Designing a minibinder for a conserved protein from Tepidicaulis

The target is a conserved protein from Tepidicaulis, or possibly one domain of it: MDVPLHPLTIQLHDYWREKAAGRAMPDRTDIDPIEIPRLLPNILLVNSLTAEGDFRVRLFGSELAYLTGEERTGTGRTEIGRNRPPELAQKSQERWKVVITRLVAAQAPLFLRTRMDYHADNHRVLHIAALPLSAGTPGRMEQAIGLMATEA

The starting binder, our first baseline, is: MSELEKLLNAAKEVYKWFGEDFDEFIESLFRLVELFKKENGYSDDDFDVDDLAEIILIWLLKNNIVSGKTAKELIKKFKKYAKKRR

Folding the sequences together gives this model.
Amino acid sequence: MDVPLHPLTIQLHDYWREKAAGRAMPDRTDIDPIEIPRLLPNILLVNSLTAEGDFRVRLFGSELAYLTGEERTGTGRTEIGRNRPPELAQKSQERWKVVITRLVAAQAPLFLRTRMDYHADNHRVLHIAALPLSAGTPGRMEQAIGLMATEA
Amino acid sequence: MSELEKLLNAAKEVYKWFGEDFDEFIESLFRLVELFKKENGYSDDDFDVDDLAEIILIWLLKNNIVSGKTAKELIKKFKKYAKKRR
Repeated sequence: MDVPLHPLTIQLHDYWREKAAGRAMPDRTDIDPIEIPRLLPNILLVNSLTAEGDFRVRLFGSELAYLTGEERTGTGRTEIGRNRPPELAQKSQERWKVVITRLVAAQAPLFLRTRMDYHADNHRVLHIAALPLSAGTPGRMEQAIGLMATEA
Repeated sequence: MSELEKLLNAAKEVYKWFGEDFDEFIESLFRLVELFKKENGYSDDDFDVDDLAEIILIWLLKNNIVSGKTAKELIKKFKKYAKKRR
């Protein structure tokens, strides 16, 4: 999907565009957490991005930890779902590989609307935003800021 | 959720944001309290910004958001920063 559809993904995207100030993307240092305190629980930051879709989680908001049932701060893609059956862990790991591969290829905002896999009996819909960030080299995506929120 | 609970939750997320960048966290904590004061129409007669920032830091420690291993360094840096503000 080409546009954000959840209030929180819309707000993060608007903030991201404001900080980009006409550039292709903002720098990581342009993002000030006290300007978006109400978004922070739903935010993740990732770095060490590769064209093959690998990454590491630098920050995983507290609401995201609640929604997924795991704290991911400081983990890599292949460590996602360590406390789950291997099949569910692999499914999550592969989905994120696809998301990050698409983000790296596009060098531009990516928005998704998907069903939550972590709670098989829960049919809630999850909105995801993944937005590129530079980290010292203008125009070069080296990190990403994202947001995940359930549909009300 | 009360405005104070919202402030405490925001402080927790800001701490997570900075991680081991304690100087930046401490500066941001004071900025967050200043913003809280302004947005809610509080005055200096209602509370002192430095006192509330310290209360928030203690809350983070008591709730194990700040690990015991880093607590001494964080407290030391907080006291140094607070002293400079005066």

Every structure and binding outcome here is computed, not measured.

Design 1. In the Lys16→Ser variant, the binder's predicted hold on the target is weaker. Lys16, in the binder's first helix, rests against the target's Leu59, hydrogen-bonds to the backbone of Phe60 and forms a salt bridge with Glu71. Serine, short and uncharged, only grazes target Arg58 and Leu59. A new contact between binder Val14 and target Ile34 apparently cannot compensate, so we keep lysine.

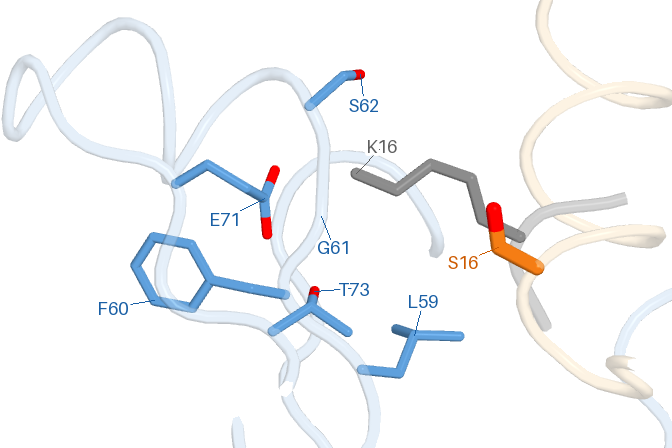
Lys16→Ser near target Leu59, Phe60 and Glu71, with the old side chain gray, the new one orange and target residues blue. Each close-up shows one of several predicted models, with close polar atoms joined by dashes; the text follows the consensus of the predictions, so the two can differ.

Design 2. Together, Phe18→Tyr and Ser28→Gln are expected to weaken the complex. In the baseline, Phe18 lies against the target's Pro33, while Ser28, in the second helix, just brushes its Ile34. The variant has no reliable pose, so we cannot say which change is responsible. We keep neither.

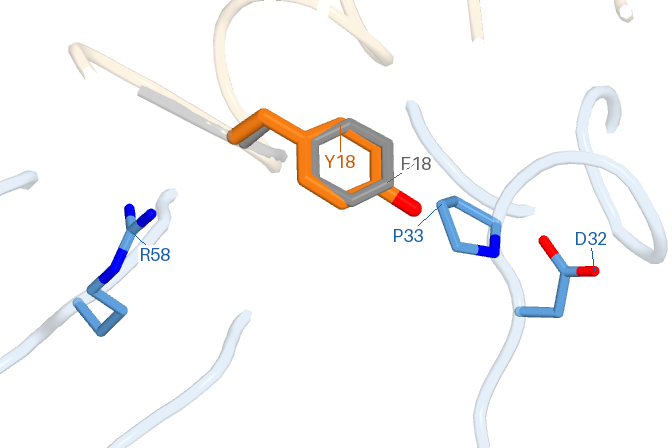
Phe18→Tyr near target Asp32, Pro33 and Arg58.

Design 3. The Val14→Leu variant, set against the baseline, is predicted to bind about equally well. Valine, in the first helix, lightly touches the target's Ile34 and Leu40, and the longer leucine settles against Pro33 and Ile34. Closer packing brings no evident benefit here, and valine stays.

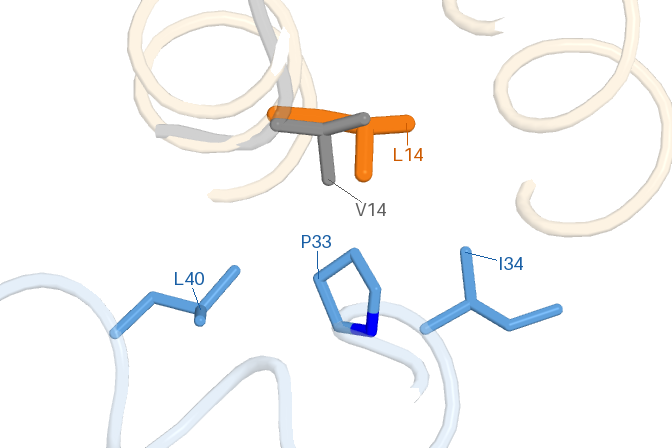
Val14→Leu beside target Pro33, Ile34 and Leu40.

Design 4. With Ser28→Asn, predicted binding improves. Asparagine reaches farther than serine and turns a glancing touch on the target's Ile34 into real packing. Elsewhere, binder Val14 also meets Ile34, binder Glu3 pairs with target Arg38, and binder Glu13 hydrogen-bonds to the backbone of target Ser62. The gain may therefore reflect better seating of the whole binder. This becomes our baseline.

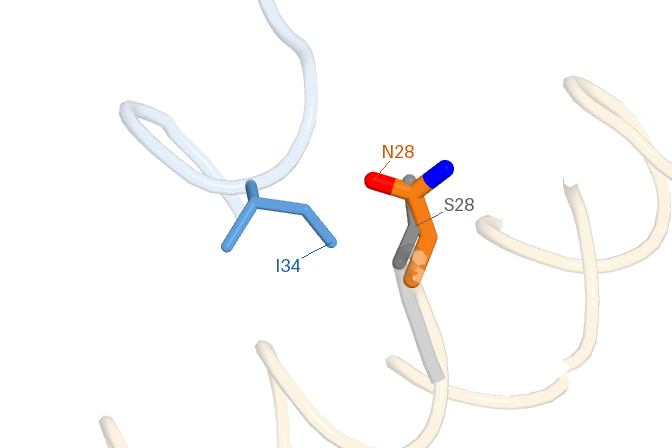
Ser28→Asn beside target Ile34.

Design 5. The computed effect of Gly19→Arg on binding is roughly neutral. Glycine, in the loop after the first helix, has no lasting contact with the target. Arginine brings a positive charge near the target's Arg58, and binder Leu35 loses contact with target Pro33's neighbor along the helix, Pro37. Neither seems to cost much, but we have no gain to carry forward.

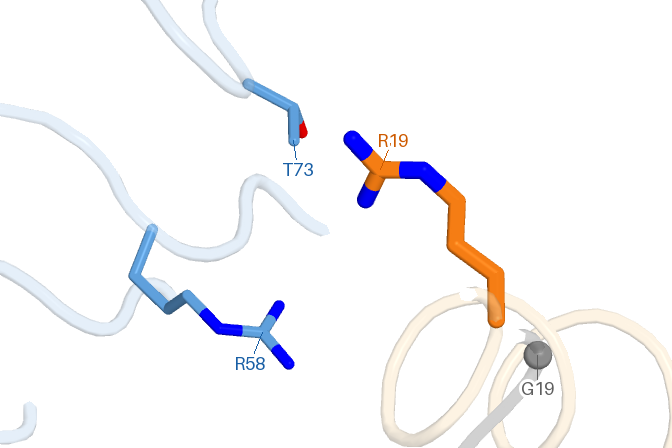
Gly19→Arg near target Arg58 and Thr73.

Design 6. In the Arg31→Lys variant, the modelled hold on the target is weaker. From the second helix, Arg31 forms a salt bridge with the target's Asp32 and leans on its Ile34. Lysine keeps the charge but sustains neither contact, and binder Leu35 again leaves target Pro37. The site probably needs arginine's reach and broad guanidinium group, so we retain it.

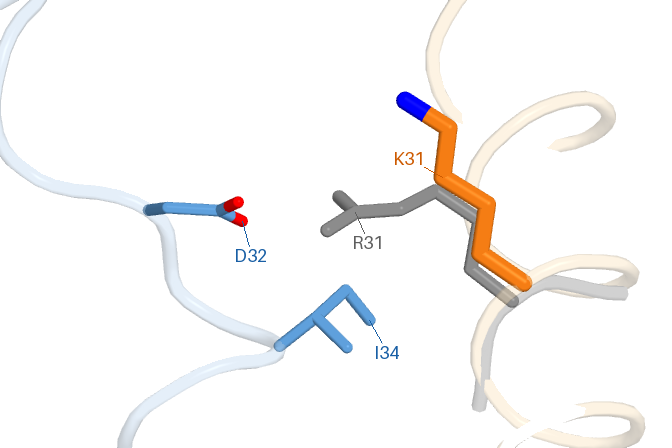
Arg31→Lys near target Asp32 and Ile34.

Design 7. Phe18→Ile is expected to weaken the complex. Phenylalanine's ring lies against the target's Pro33, whereas isoleucine finds no stable partner. Binder Lys16 gains packing on target Leu59, while binder Leu35 loses Pro37. Aromatic rings often stack well on proline, and a shorter, branched side chain seems a poor substitute. Phe18 stays.

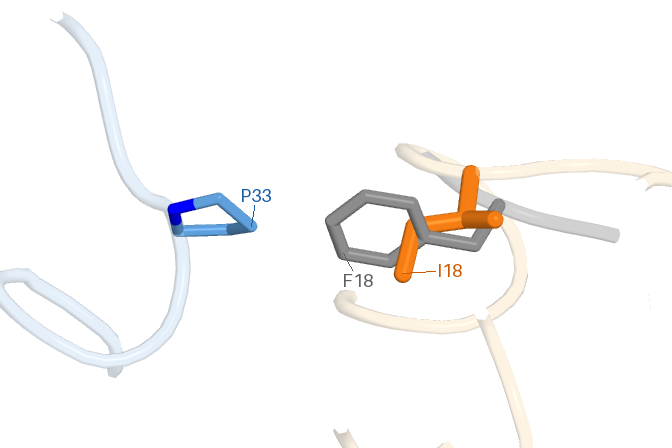
Phe18→Ile beside target Pro33.

Design 8. The Trp17→Ser variant is predicted to be a far weaker binder than the baseline. Trp17 extends from the first helix into a hydrophobic patch formed by the target's Pro33, Leu40, Leu45 and Leu59. With serine, no dependable pose emerges. Removing the large indole ring presumably takes away a main anchor, so we keep tryptophan.

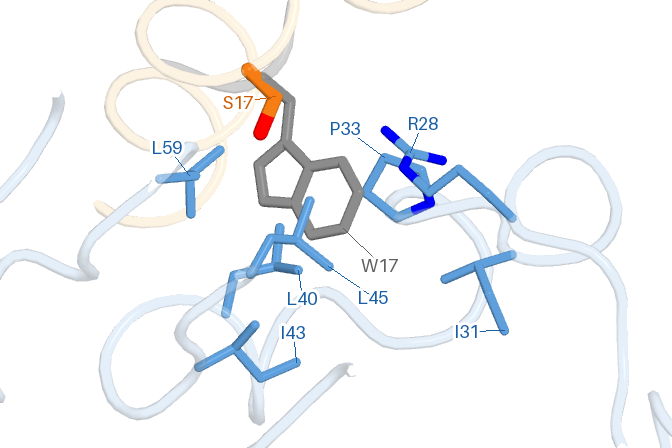
Trp17→Ser, laid onto the baseline's pose, among target Pro33, Leu40, Leu45 and Leu59.

Design 9. Under Ala10→Leu, computed binding is improved. Alanine, in the first helix, scarcely reaches the target's Pro37, but leucine packs against it, plausibly filling a gap with nonpolar surface. Binder Lys16 also gains contact with target Leu59, although the salt bridge from binder Glu3 to target Arg38 goes. We adopt this as the baseline.

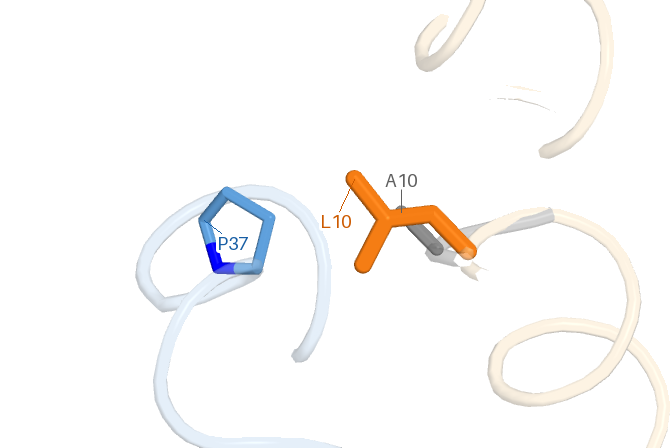
Ala10→Leu beside target Pro37.

Design 10. The predicted effect of Phe36→Leu is about neutral. Neither side chain at this second-helix position stays in contact with the target, which may be why a smaller hydrophobic residue is tolerated. The baseline stands.

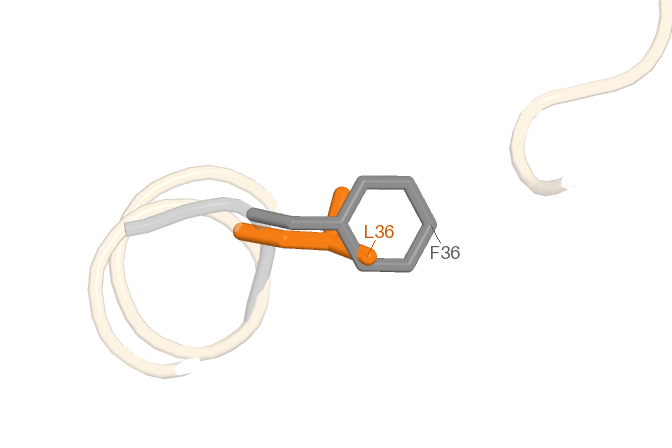
Phe36→Leu, with no target residue close enough to draw.

Design 11. In the Arg31→Ile variant, the binder's predicted hold is far weaker. Isoleucine cannot replace the salt bridge to the target's Asp32, and the complex has no trustworthy pose. Taken with the lysine result, this suggests that neither charge nor hydrophobic bulk alone does arginine's job. Arg31 remains.

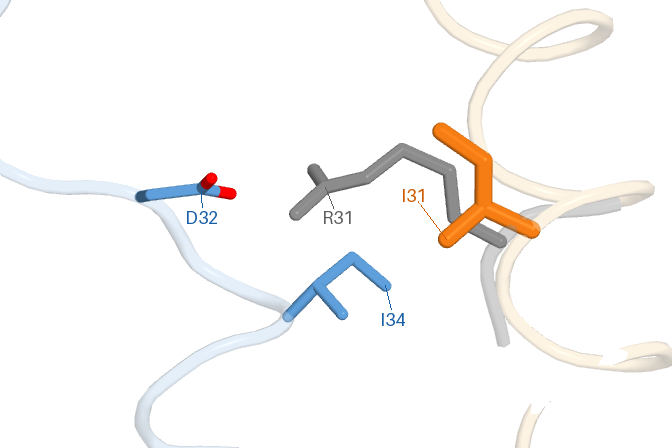
Arg31→Ile near target Asp32 and Ile34.

Design 12. The pair Trp17→Tyr and Leu35→Val is expected to weaken the complex greatly. Tyrosine preserves packing on the target's Arg28, Pro33, Leu45 and Leu59, along with a hydrogen bond from the binder's backbone to Arg58. It even adds a hydrogen bond to Arg28, but loses Ile31 and Leu40. Valine, in the second helix, gives up target Pro37 and only skims Ile34. Thinner packing is a likely cause, though we cannot apportion it between the changes. Both are dropped.

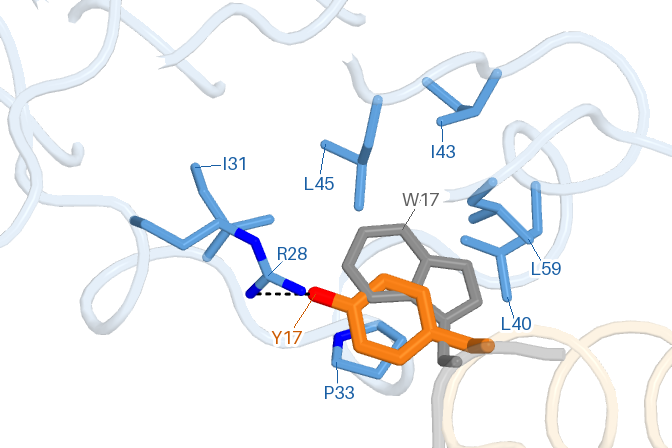
Trp17→Tyr among target Arg28, Ile31, Pro33, Leu40, Leu45 and Leu59.

Design 13. The Glu27→Lys variant is modelled as roughly equivalent to the baseline in binding. This second-helix position has no persistent target contact with either residue, so reversing its charge seems to matter little. We stay with glutamate.

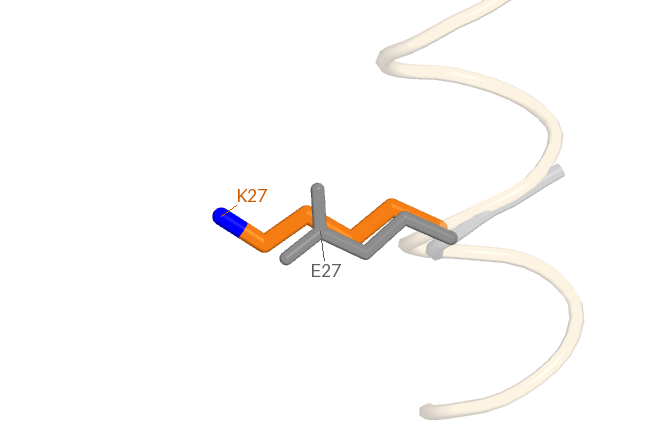
Glu27→Lys, with no target residue close enough to draw.

Design 14. With Trp17→Met, predicted binding is severely impaired. Methionine is hydrophobic, yet the variant yields no convincing pose. Its slim, flexible chain probably cannot cover the surface that tryptophan spans, from the target's Arg28 and Ile31 to Leu45 and Leu59. Trp17 is retained.

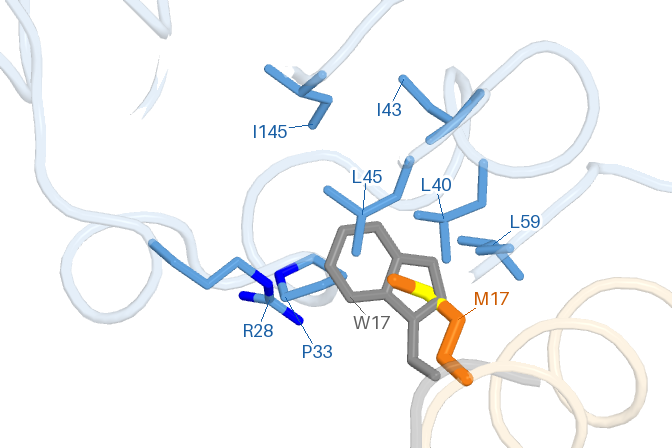
Trp17→Met among target Arg28, Pro33, Leu40, Leu45 and Leu59.

Design 15. The combined effect of Lys6→Leu and Gly19→Asn on predicted binding is positive. Neither original residue has a steady target contact in the baseline. Leucine, early in the first helix, now grazes the target's Arg38 and removes a positive charge that lay near it in the starting design. Asparagine rests against target Arg58 without bringing a like charge. Either change could be helping, and both enter the new baseline.

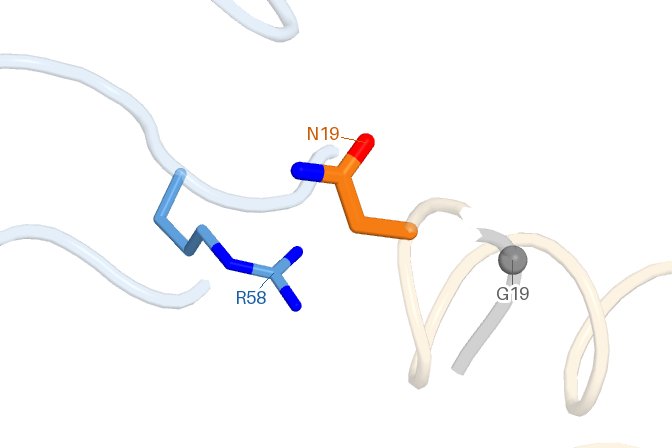
Gly19→Asn beside target Arg58.

Design 16. In the variant with Asn19→Arg and Glu34→Asp, the computed hold on the target is weaker. Arginine trades packing on the target's Arg58 for a like charge beside it, while binder position 34, in the second helix, has no regular contact either way. Since arginine earlier matched glycine, losing asparagine's contact may matter more than repulsion, though aspartate could also unsettle the helix. We keep neither change.

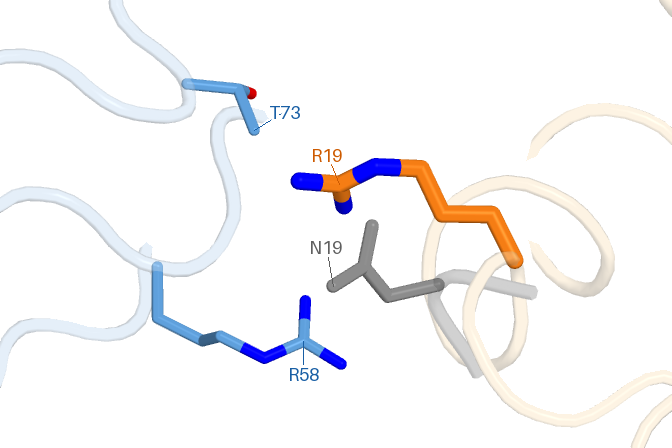
Asn19→Arg near target Arg58 and Thr73.

Design 17. Glu39→Ser is expected to weaken the complex. Glu39, in the second helix, forms a salt bridge with the target's Arg38. Serine has neither the charge nor the reach and makes no lasting contact, which probably explains the loss. Glutamate stays.

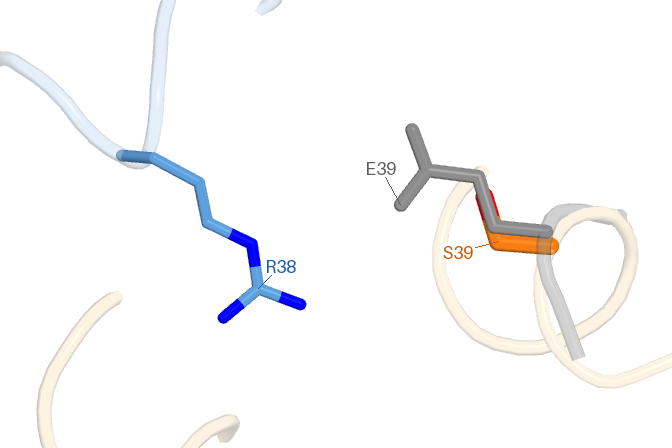
Glu39→Ser near target Arg38.

Design 18. The variant with Val14→Ile and Leu32→Lys is predicted to bind far more weakly than the baseline. Val14 and Leu32 both press on the target's Ile34, one from each helix, and the variant has no credible pose. Leucine was tolerated at position 14, which points toward the charge introduced at 32, but neither change is tested alone. Both are discarded.

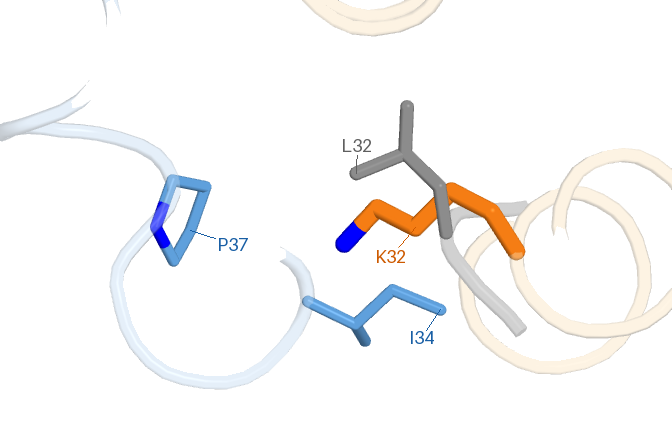
Leu32→Lys near target Ile34 and Pro37.

The best overall is design 15, which carries Lys6→Leu, Ala10→Leu, Gly19→Asn and Ser28→Asn. It has a confidently modelled interface and is predicted to bind far better than the starting design.

Its sequence is: MSELELLLNLAKEVYKWFNEDFDEFIENLFRLVELFKKENGYSDDDFDVDDLAEIILIWLLKNNIVSGKTAKELIKKFKKYAKKRR

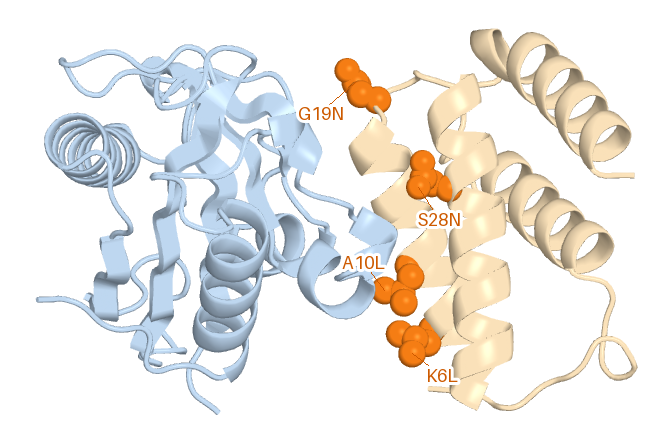
The final complex, with the target pale blue, the binder pale orange and side chains that differ from the start as orange spheres.

So what does this target want? The predictions favor tryptophan at binder position 17, covering the hydrophobic patch around the target's Pro33, Leu40, Leu45 and Leu59. Beside it, they favor Phe18 on target Pro33 and Leu10 on target Pro37. Binder Val14, Asn28 and Leu32 gather around target Ile34, and an uncharged Asn19 sits against target Arg58, though its benefit is seen only together with Leu6.

Around that packing, the predictions favor long, charged side chains: binder Lys16 for target Glu71, Arg31 for target Asp32, and Glu39 for target Arg38. Binder Glu13 hydrogen-bonds to target Ser62, but was never varied. Positions 27 and 36 tolerate the changes tried. The models argue against shrinking Trp17, replacing the ring at 18, shortening the salt-bridge partners even when charge is preserved and, more tentatively, putting a charge at binder position 32.